A leucine on a strand of the target lay beneath three side chains of the starting nanobody's CDR3, within a site made of strands and bordering loops. The target was a peptidase S24/S26A/S26B/S26C domain-containing protein from Pseudomonadota, possibly just one domain of it. Every structure and binding effect here was a computed estimate, plausible but never measured.

Target sequence: MSGGGCSELEPYALQVKGDSMSPEFWDGCIIIIDPGAQAVNGAYVVIDYDGDTIFRQFIVEGERRYLKALNEEYPVTELTGSFNVRGIVVQRAGRRRSQHKHCV

Starting nanobody: QVQLQESGGGLVQPGGSLRLSCAASGSTSSIDAMGWYRQDPGKGRELVALIDTAGNLYYAGSVKGRFTISRDNAKNTVYLEMSSLKPEDTAVYYCNAVRFGPRFSPTRFWGQGTQVTVSS

Predicted complex (target, then binder):
């Protein structure tokens, strides 16, 4: 059994924590991450920076890079030191539609 | 420690249907999501479908509308109903279970795989 490592190039699921990417990515929703993709301007990333791992939008302006939350209550952070993009979000998992039919 | 056992693979003609099953045993209360990957020879694995304990669903674009994932919580078993099968669905299908960890550090568990072959 694998000891918590990720497959190097295959997409995988993570769970969003907190409301920084609300409302599009609500607390507890599932996001699908492509660890092999290169982050480009506007991509949604899971990223290691400044001793933390967070979920933000990656913004490139010339030579400068920023992390922006979709929730405007959160400050924009400039990336001025080392960072590691774990991967980009390729999709958010949807709500279960078949469960709604059982309630009808 | 989680063990996964797949069943239901086989040979089917294009347009046909199959149902895959995956039963989880061991420390199953720690499983946050279960799903299916598939792998063609010589290629990387593709995440096909996933369902979490809250009922959130994911499907790869190539299977959306044709495959349905479901979970029987009492049996810790997930199913993949595959319909309108195409030759490009031919692959080894692996059951996967995920425990989401702190700081985006998931632990993943894998079954041994079951072959699905779609051929005339």
């Amino acid at each position: 059994m694998s000891g918590g490592g990720c497959s190097e190039l295959e997409p995988y699921a993570l769970q969003v924590k907190g409301d920084s990417m609300s409302p599009e990515f609500w607390d507890g929703c599932i996001i699908i991450i492509d660890p092999g993709a290169q982050a480009v301007n506007g991509a949604y990333v899971v990223i290691d920076y400044d001793g933390d791992t967070i979920f933000r939008q990656f913004i490139v302006e010339g030579e400068r890079r920023y992390l922006k939350a979709l929730n405007e209550e959160y400050p924009v952070t400039e990336l001025t030191g080392s960072f590691n993009v774990r991967g980009i979000v390729v999709q958010r998992a949807g709500r279960r539609r078949s469960q709604h039919k059982h309630c009808v | 420690q989680v063990q996964l056992q797949e069943s239901g693979g086989g040979l089917v003609q294009p347009g046909g249907s199959l149902r895959l099953s995956c039963a989880a045993s061991g420390s199953t209360s720690s499983i946050d999501a279960m799903g299916w990957y598939r792998q063609d020879p010589g290629k990387g694995r593709e995440l096909v479908a996933l369902i979490d304990t809250a009922g959130n669903l994911y499907y790869a674009g190539s299977v959306k509308g044709r495959f349905t994932i479901s979970r029987d919580n009492a049996k810790n078993t997930v199913y993949l109903e595959m319909s309108s099968l195409k030759p490009e669905d031919t692959a080894v299908y692996y059951c996967n279970a995920v425990r989401f960890g702190p700081r985006f550090s998931p632990t993943r568990f894998w079954g041994q795989g079951t072959q699905v072959t779609v051929s005339s």

Residues are numbered sequentially along each chain, without an antibody numbering scheme. All changes were in the nanobody, and each mutant was compared with the baseline, the best design up to that point.

F100L was predicted to weaken binding sharply. In CDR3, F100 had packed against target A13, L14, Q15 and I30, whereas the mutant could not be docked reliably. Leucine is hydrophobic too, but probably lacked the broad, flat face needed to cover this patch.

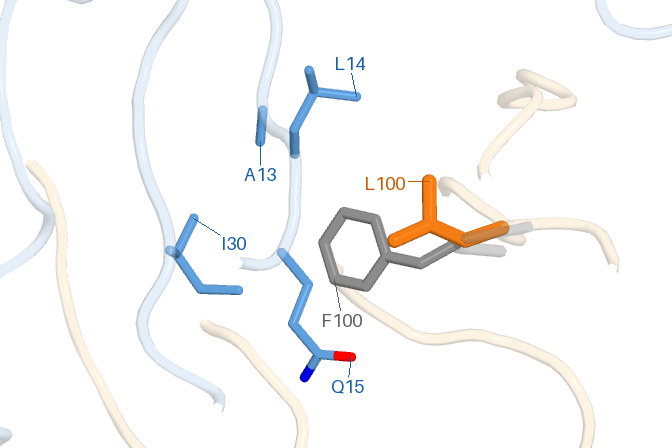
F100L overlaid on the earlier pose near target A13, L14, Q15 and I30, with the old side chain gray, the new one orange and target residues blue. In every panel, a dashed line is a polar contact in that particular model; the text counts only contacts that most of the models share.

Y59S/F104K/T107L/R108T had a strongly negative predicted effect. No dependable binding mode remained. F104 had nestled among target L14, V46, T53, I54 and F55, and R108 had formed a salt bridge with target E10, while Y59 and T107 made little or no contact. Putting a charged lysine into that largely hydrophobic pocket was the likeliest problem, though not isolated.

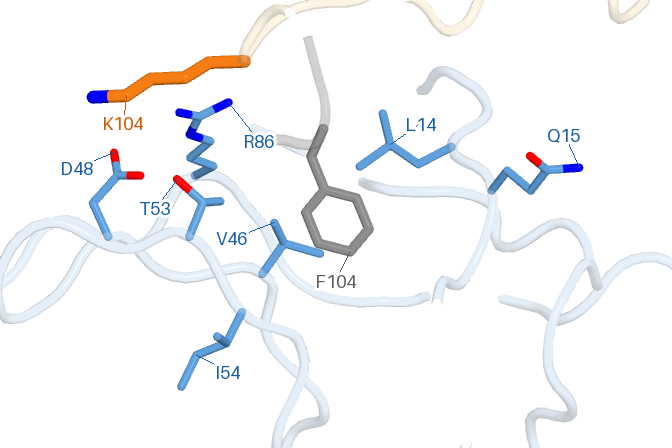
F104K overlaid on the earlier pose near target L14, V46, T53 and I54.

Y58F was predicted to be tolerated, without improving on the baseline. This CDR2 ring still lay against target I32 and Q91, losing only A93, so its hydroxyl appeared dispensable.

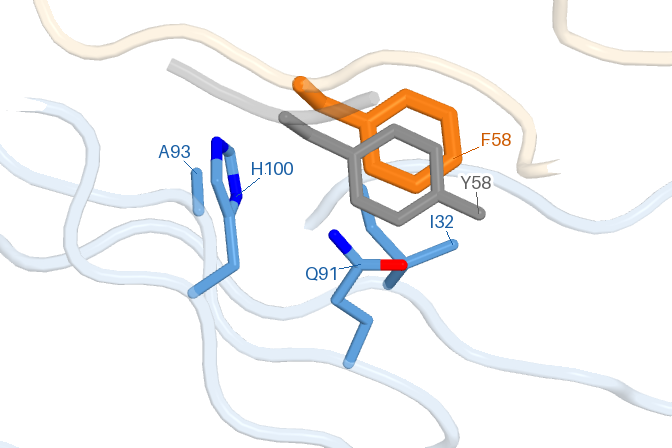
Y58F beside target I32, Q91 and A93.

With A54R, predicted affinity increased. Alanine had made no consistent contact from this CDR2 position, and arginine just reached target D27 and G28. Elsewhere, nanobody R103 gained a salt bridge with target D52. A positive charge near D27 may have helped, but such light contact did not fully explain the gain. This mutant became the baseline.

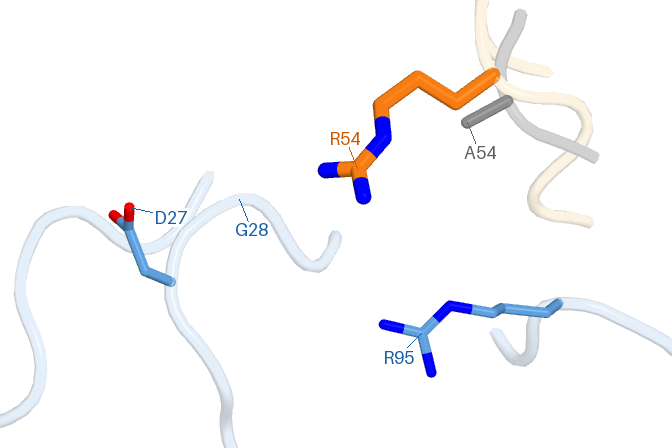
A54R beside target D27, G28 and R95.

Y58F/F100R was predicted to be severely damaging. The model found no convincing complex. Since Y58F had been harmless alone, suspicion fell on the flexible, charged arginine replacing the ring over target A13, L14, Q15 and I30.

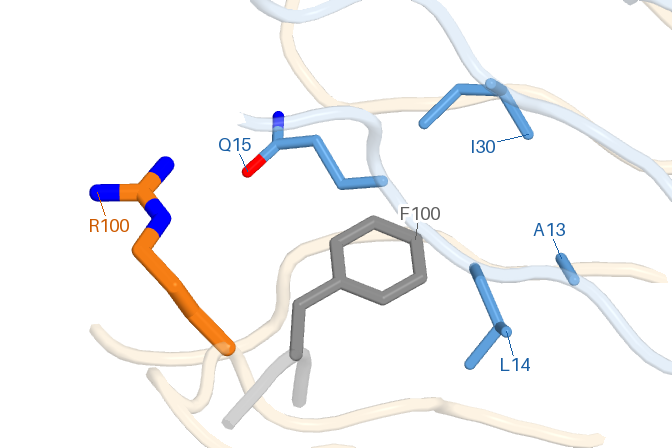
F100R overlaid on the earlier pose near target A13, L14, Q15 and I30.

For R54T/F100Y, predicted affinity decreased steeply. The nanobody's placement became uncertain. Threonine gave up the arginine's reach toward target D27, while tyrosine added a hydroxyl that the patch around target A13 and I30 may not have accommodated. Their effects could not be separated.

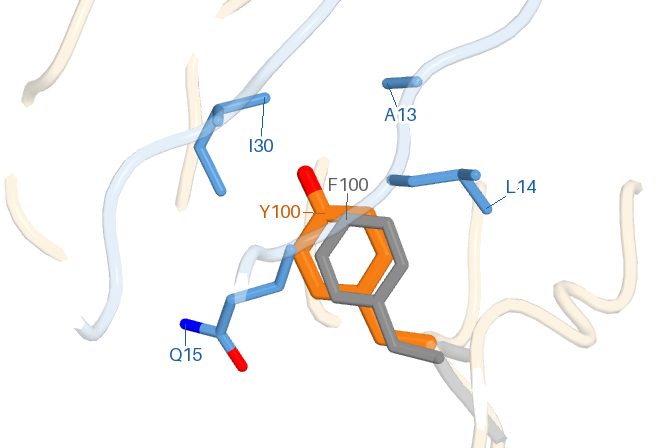
F100Y beside target A13, L14, Q15 and I30.

D52F was predicted to weaken binding. The nanobody's CDR2 aspartate had rested against target I30, and phenylalanine kept that contact while adding target A13. The extra packing did not explain the loss, although the ring may have crowded nanobody F100, which used the same two residues.

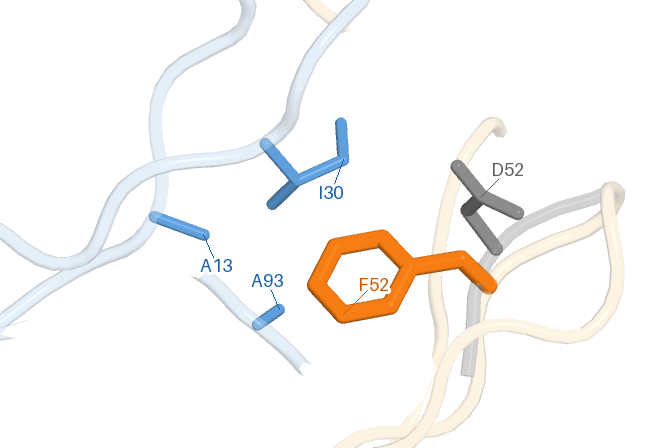
D52F beside target A13, I30 and A93.

The predicted effect of D52Y/F104L was heavily negative. No trustworthy pose emerged. The mutant again placed a bulky ring by target I30, and leucine probably underfilled the pocket around target V46 and F55. Both changes could have contributed.

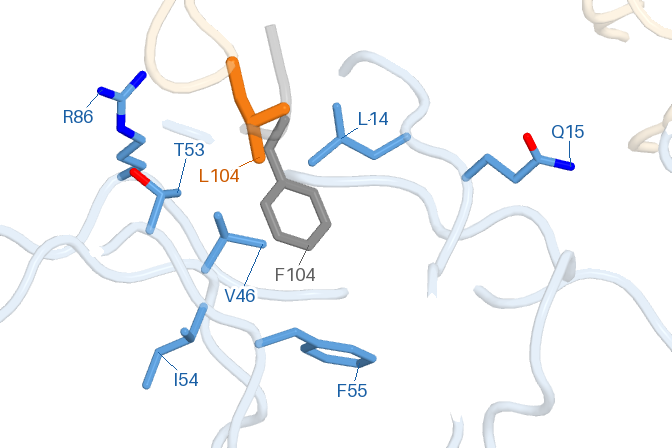
F104L among target L14, V46, T53, I54 and F55.

N56Y/R103K was predicted to be advantageous. In CDR2, N56 had only grazed target G28, G94 and R95, whereas tyrosine packed against target W26 and G94. In CDR3, lysine gave up the arginine's salt bridge with target D52 and its hydrogen bond to the target G51 backbone, keeping only faint contacts. The new aromatic packing was therefore the more plausible source of the gain. Both changes entered the baseline.

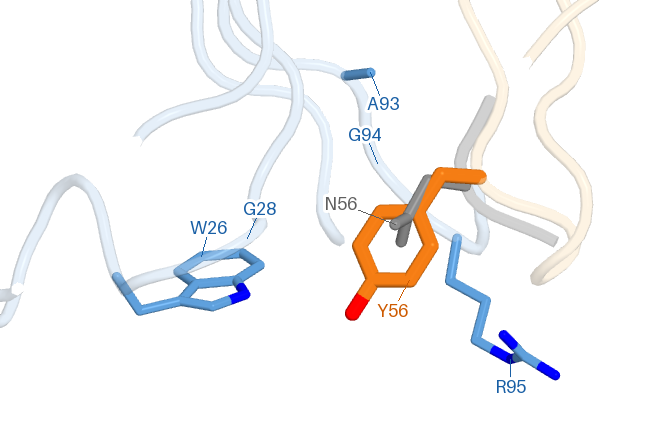
N56Y beside target W26, G28, A93, G94 and R95.

R54Y/F104V was predicted to weaken binding drastically. It left no well-defined complex. R54, by then hydrogen-bonded to the target G28 backbone, lost its guanidinium group, and valine was presumably too short to span the pocket from target L14 to F55.

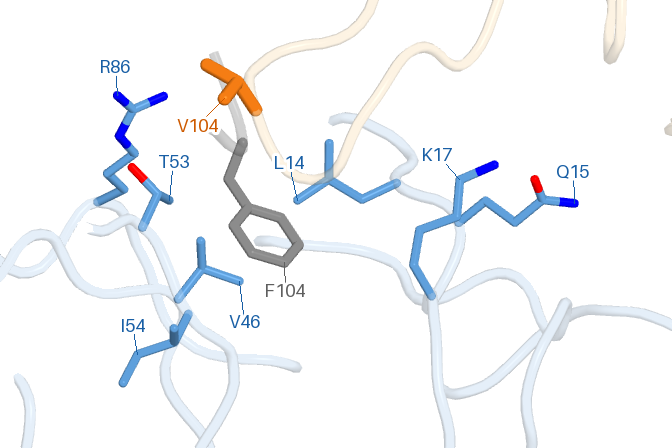
F104V among target L14, V46, T53 and I54.

Predicted affinity also decreased greatly with L57T/F100L. Docking was again unreliable. L57 in CDR2 had bonded to target G94 backbone to backbone, which threonine could in principle also do. F100L had been very damaging alone in the earlier prediction, and was probably enough to explain this result.

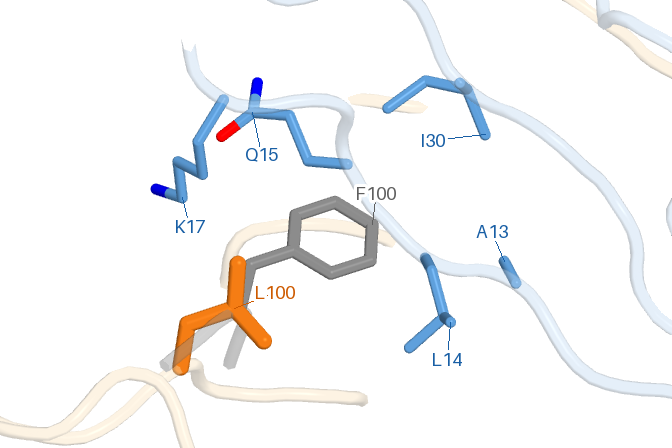
F100L overlaid on the earlier pose near target A13, L14, Q15 and I30.

L57E/P106R was predicted to strengthen binding. Glutamate preserved the backbone bond to target G94 and settled against target R96, an opposite charge. In CDR3, arginine lay against target Y12, where proline had touched L14. Framework L47 also gained contact with target P11, while F104 lost its backbone hydrogen bond to target R86. Neither change could be credited alone, and both were carried forward.

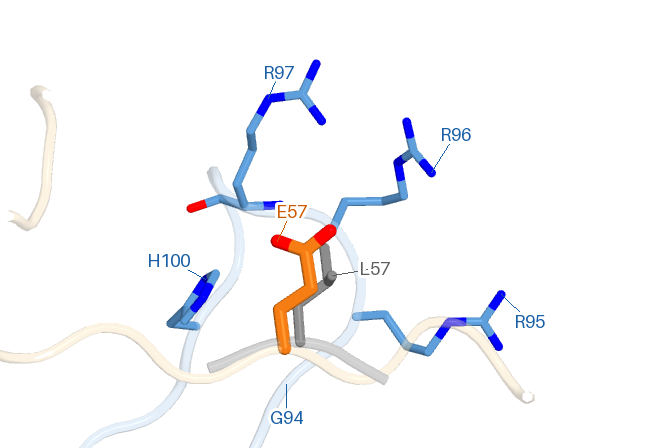
L57E beside target G94, R95, R96 and R97.

T28D left predicted affinity essentially unchanged and was not kept. Neither side chain at this CDR1 position engaged the target steadily.

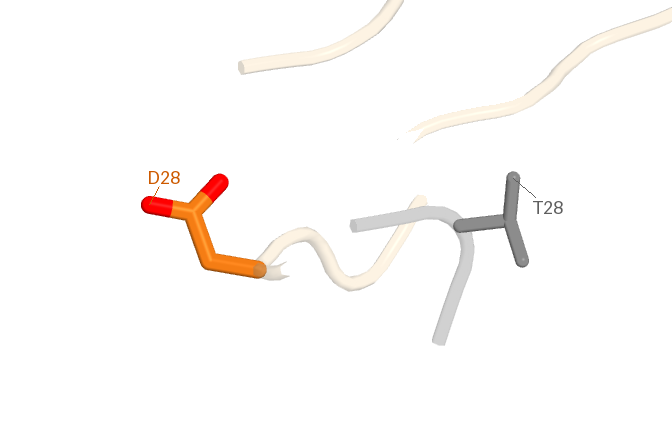
T28D with the old binder overlaid on the new pose, and no target residue near enough to draw.

I31F was likewise predicted to be neutral, so the baseline stood. Even a larger side chain found no lasting contact from this part of CDR1.

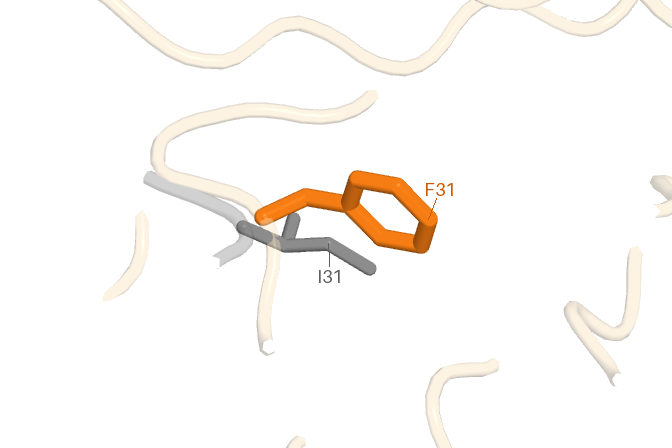
I31F, with no target residue near enough to draw.

G101H/P102A/F104Y/R108Q had a positive predicted effect. Y104 kept the phenylalanine's pocket contacts, added target Q15 and V16, and hydrogen-bonded to the target K17 backbone. Its own backbone bond to target R86 was restored. H101 and A102 merely brushed target K17, and Q108 gave up the salt bridge with target E10. A ring that filled the pocket and offered a hydroxyl to its polar edge was the most appealing explanation, though untested alone. All four changes joined the baseline.

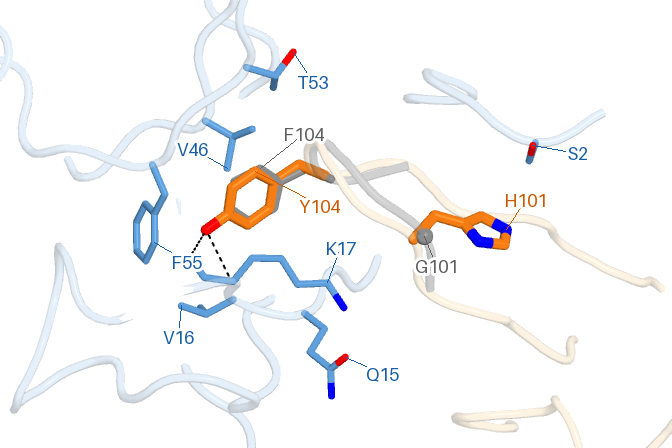
F104Y and G101H beside target Q15, V16, K17, V46, T53 and F55.

E57T was predicted to be tolerated, with no real gain, and was not adopted. Threonine kept the backbone bond to target G94 but lost the glutamate's packing and salt bridge with target R96, and framework I69 lost its hydrogen bond to that arginine. New hydrogen bonds to target H100 may have compensated, suggesting that the salt bridge was replaceable.

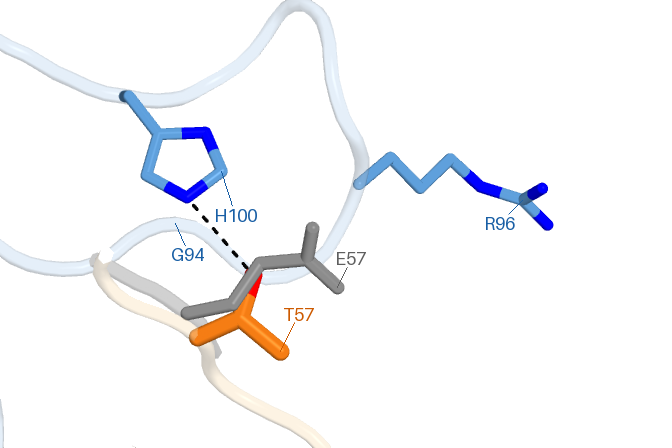
E57T beside target G94, R96 and H100.

Y58I/F100W was predicted to be damaging, and the baseline stayed. Tryptophan retained the phenylalanine's contacts and added a hydrogen bond to the target A13 backbone, while isoleucine touched target I30 and A93 as well as I32 and Q91. However, the pose shifted. Nanobody Y56 left target W26 and A93 for R96 and R97, and L47 lost target P11. The local gains apparently came at the expense of the wider fit, and either change could have been responsible.

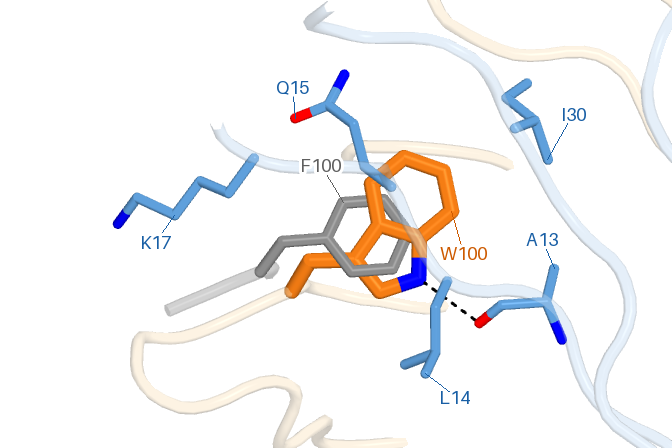
F100W beside target A13, L14, Q15 and I30.

The best design carried A54R/N56Y/L57E/G101H/P102A/R103K/F104Y/P106R/R108Q. Its modelled interface was confident, and it was predicted to bind far more strongly than the starting nanobody.

Final nanobody: QVQLQESGGGLVQPGGSLRLSCAASGSTSSIDAMGWYRQDPGKGRELVALIDTRGYEYYAGSVKGRFTISRDNAKNTVYLEMSSLKPEDTAVYYCNAVRFHAKYSRTQFWGQGTQVTVSS

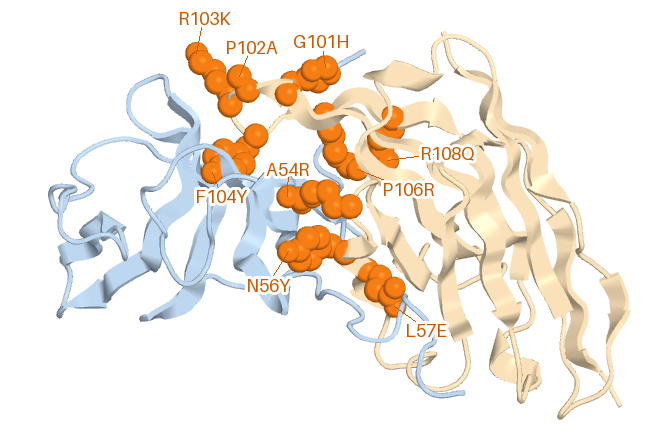
The final complex, with the target pale blue, the nanobody pale orange and side chains differing from the start shown as orange spheres.

Above all, the predictions favored two aromatic anchors in CDR3. Position 100 did best as phenylalanine over target A13, L14, Q15 and I30. Position 104 suited phenylalanine or tyrosine in the pocket lined by target L14, V46 and F55, with tyrosine also reaching the K17 backbone. In CDR2, they favored the small aspartate at 52, arginine at 54 near target G28, tyrosine at 56 against target W26, and tyrosine or phenylalanine at 58 over target I32. Position 57 accepted glutamate or threonine, with its backbone bonded to target G94. Framework Y37, R45 and L47 supported the edge around target E10 and P11, beside nanobody R106 on target Y12, while the CDR1 changes offered nothing. The predictions argued against aliphatic or charged replacements for either anchor, and against bulky rings at nanobody position 52, even where they added contacts.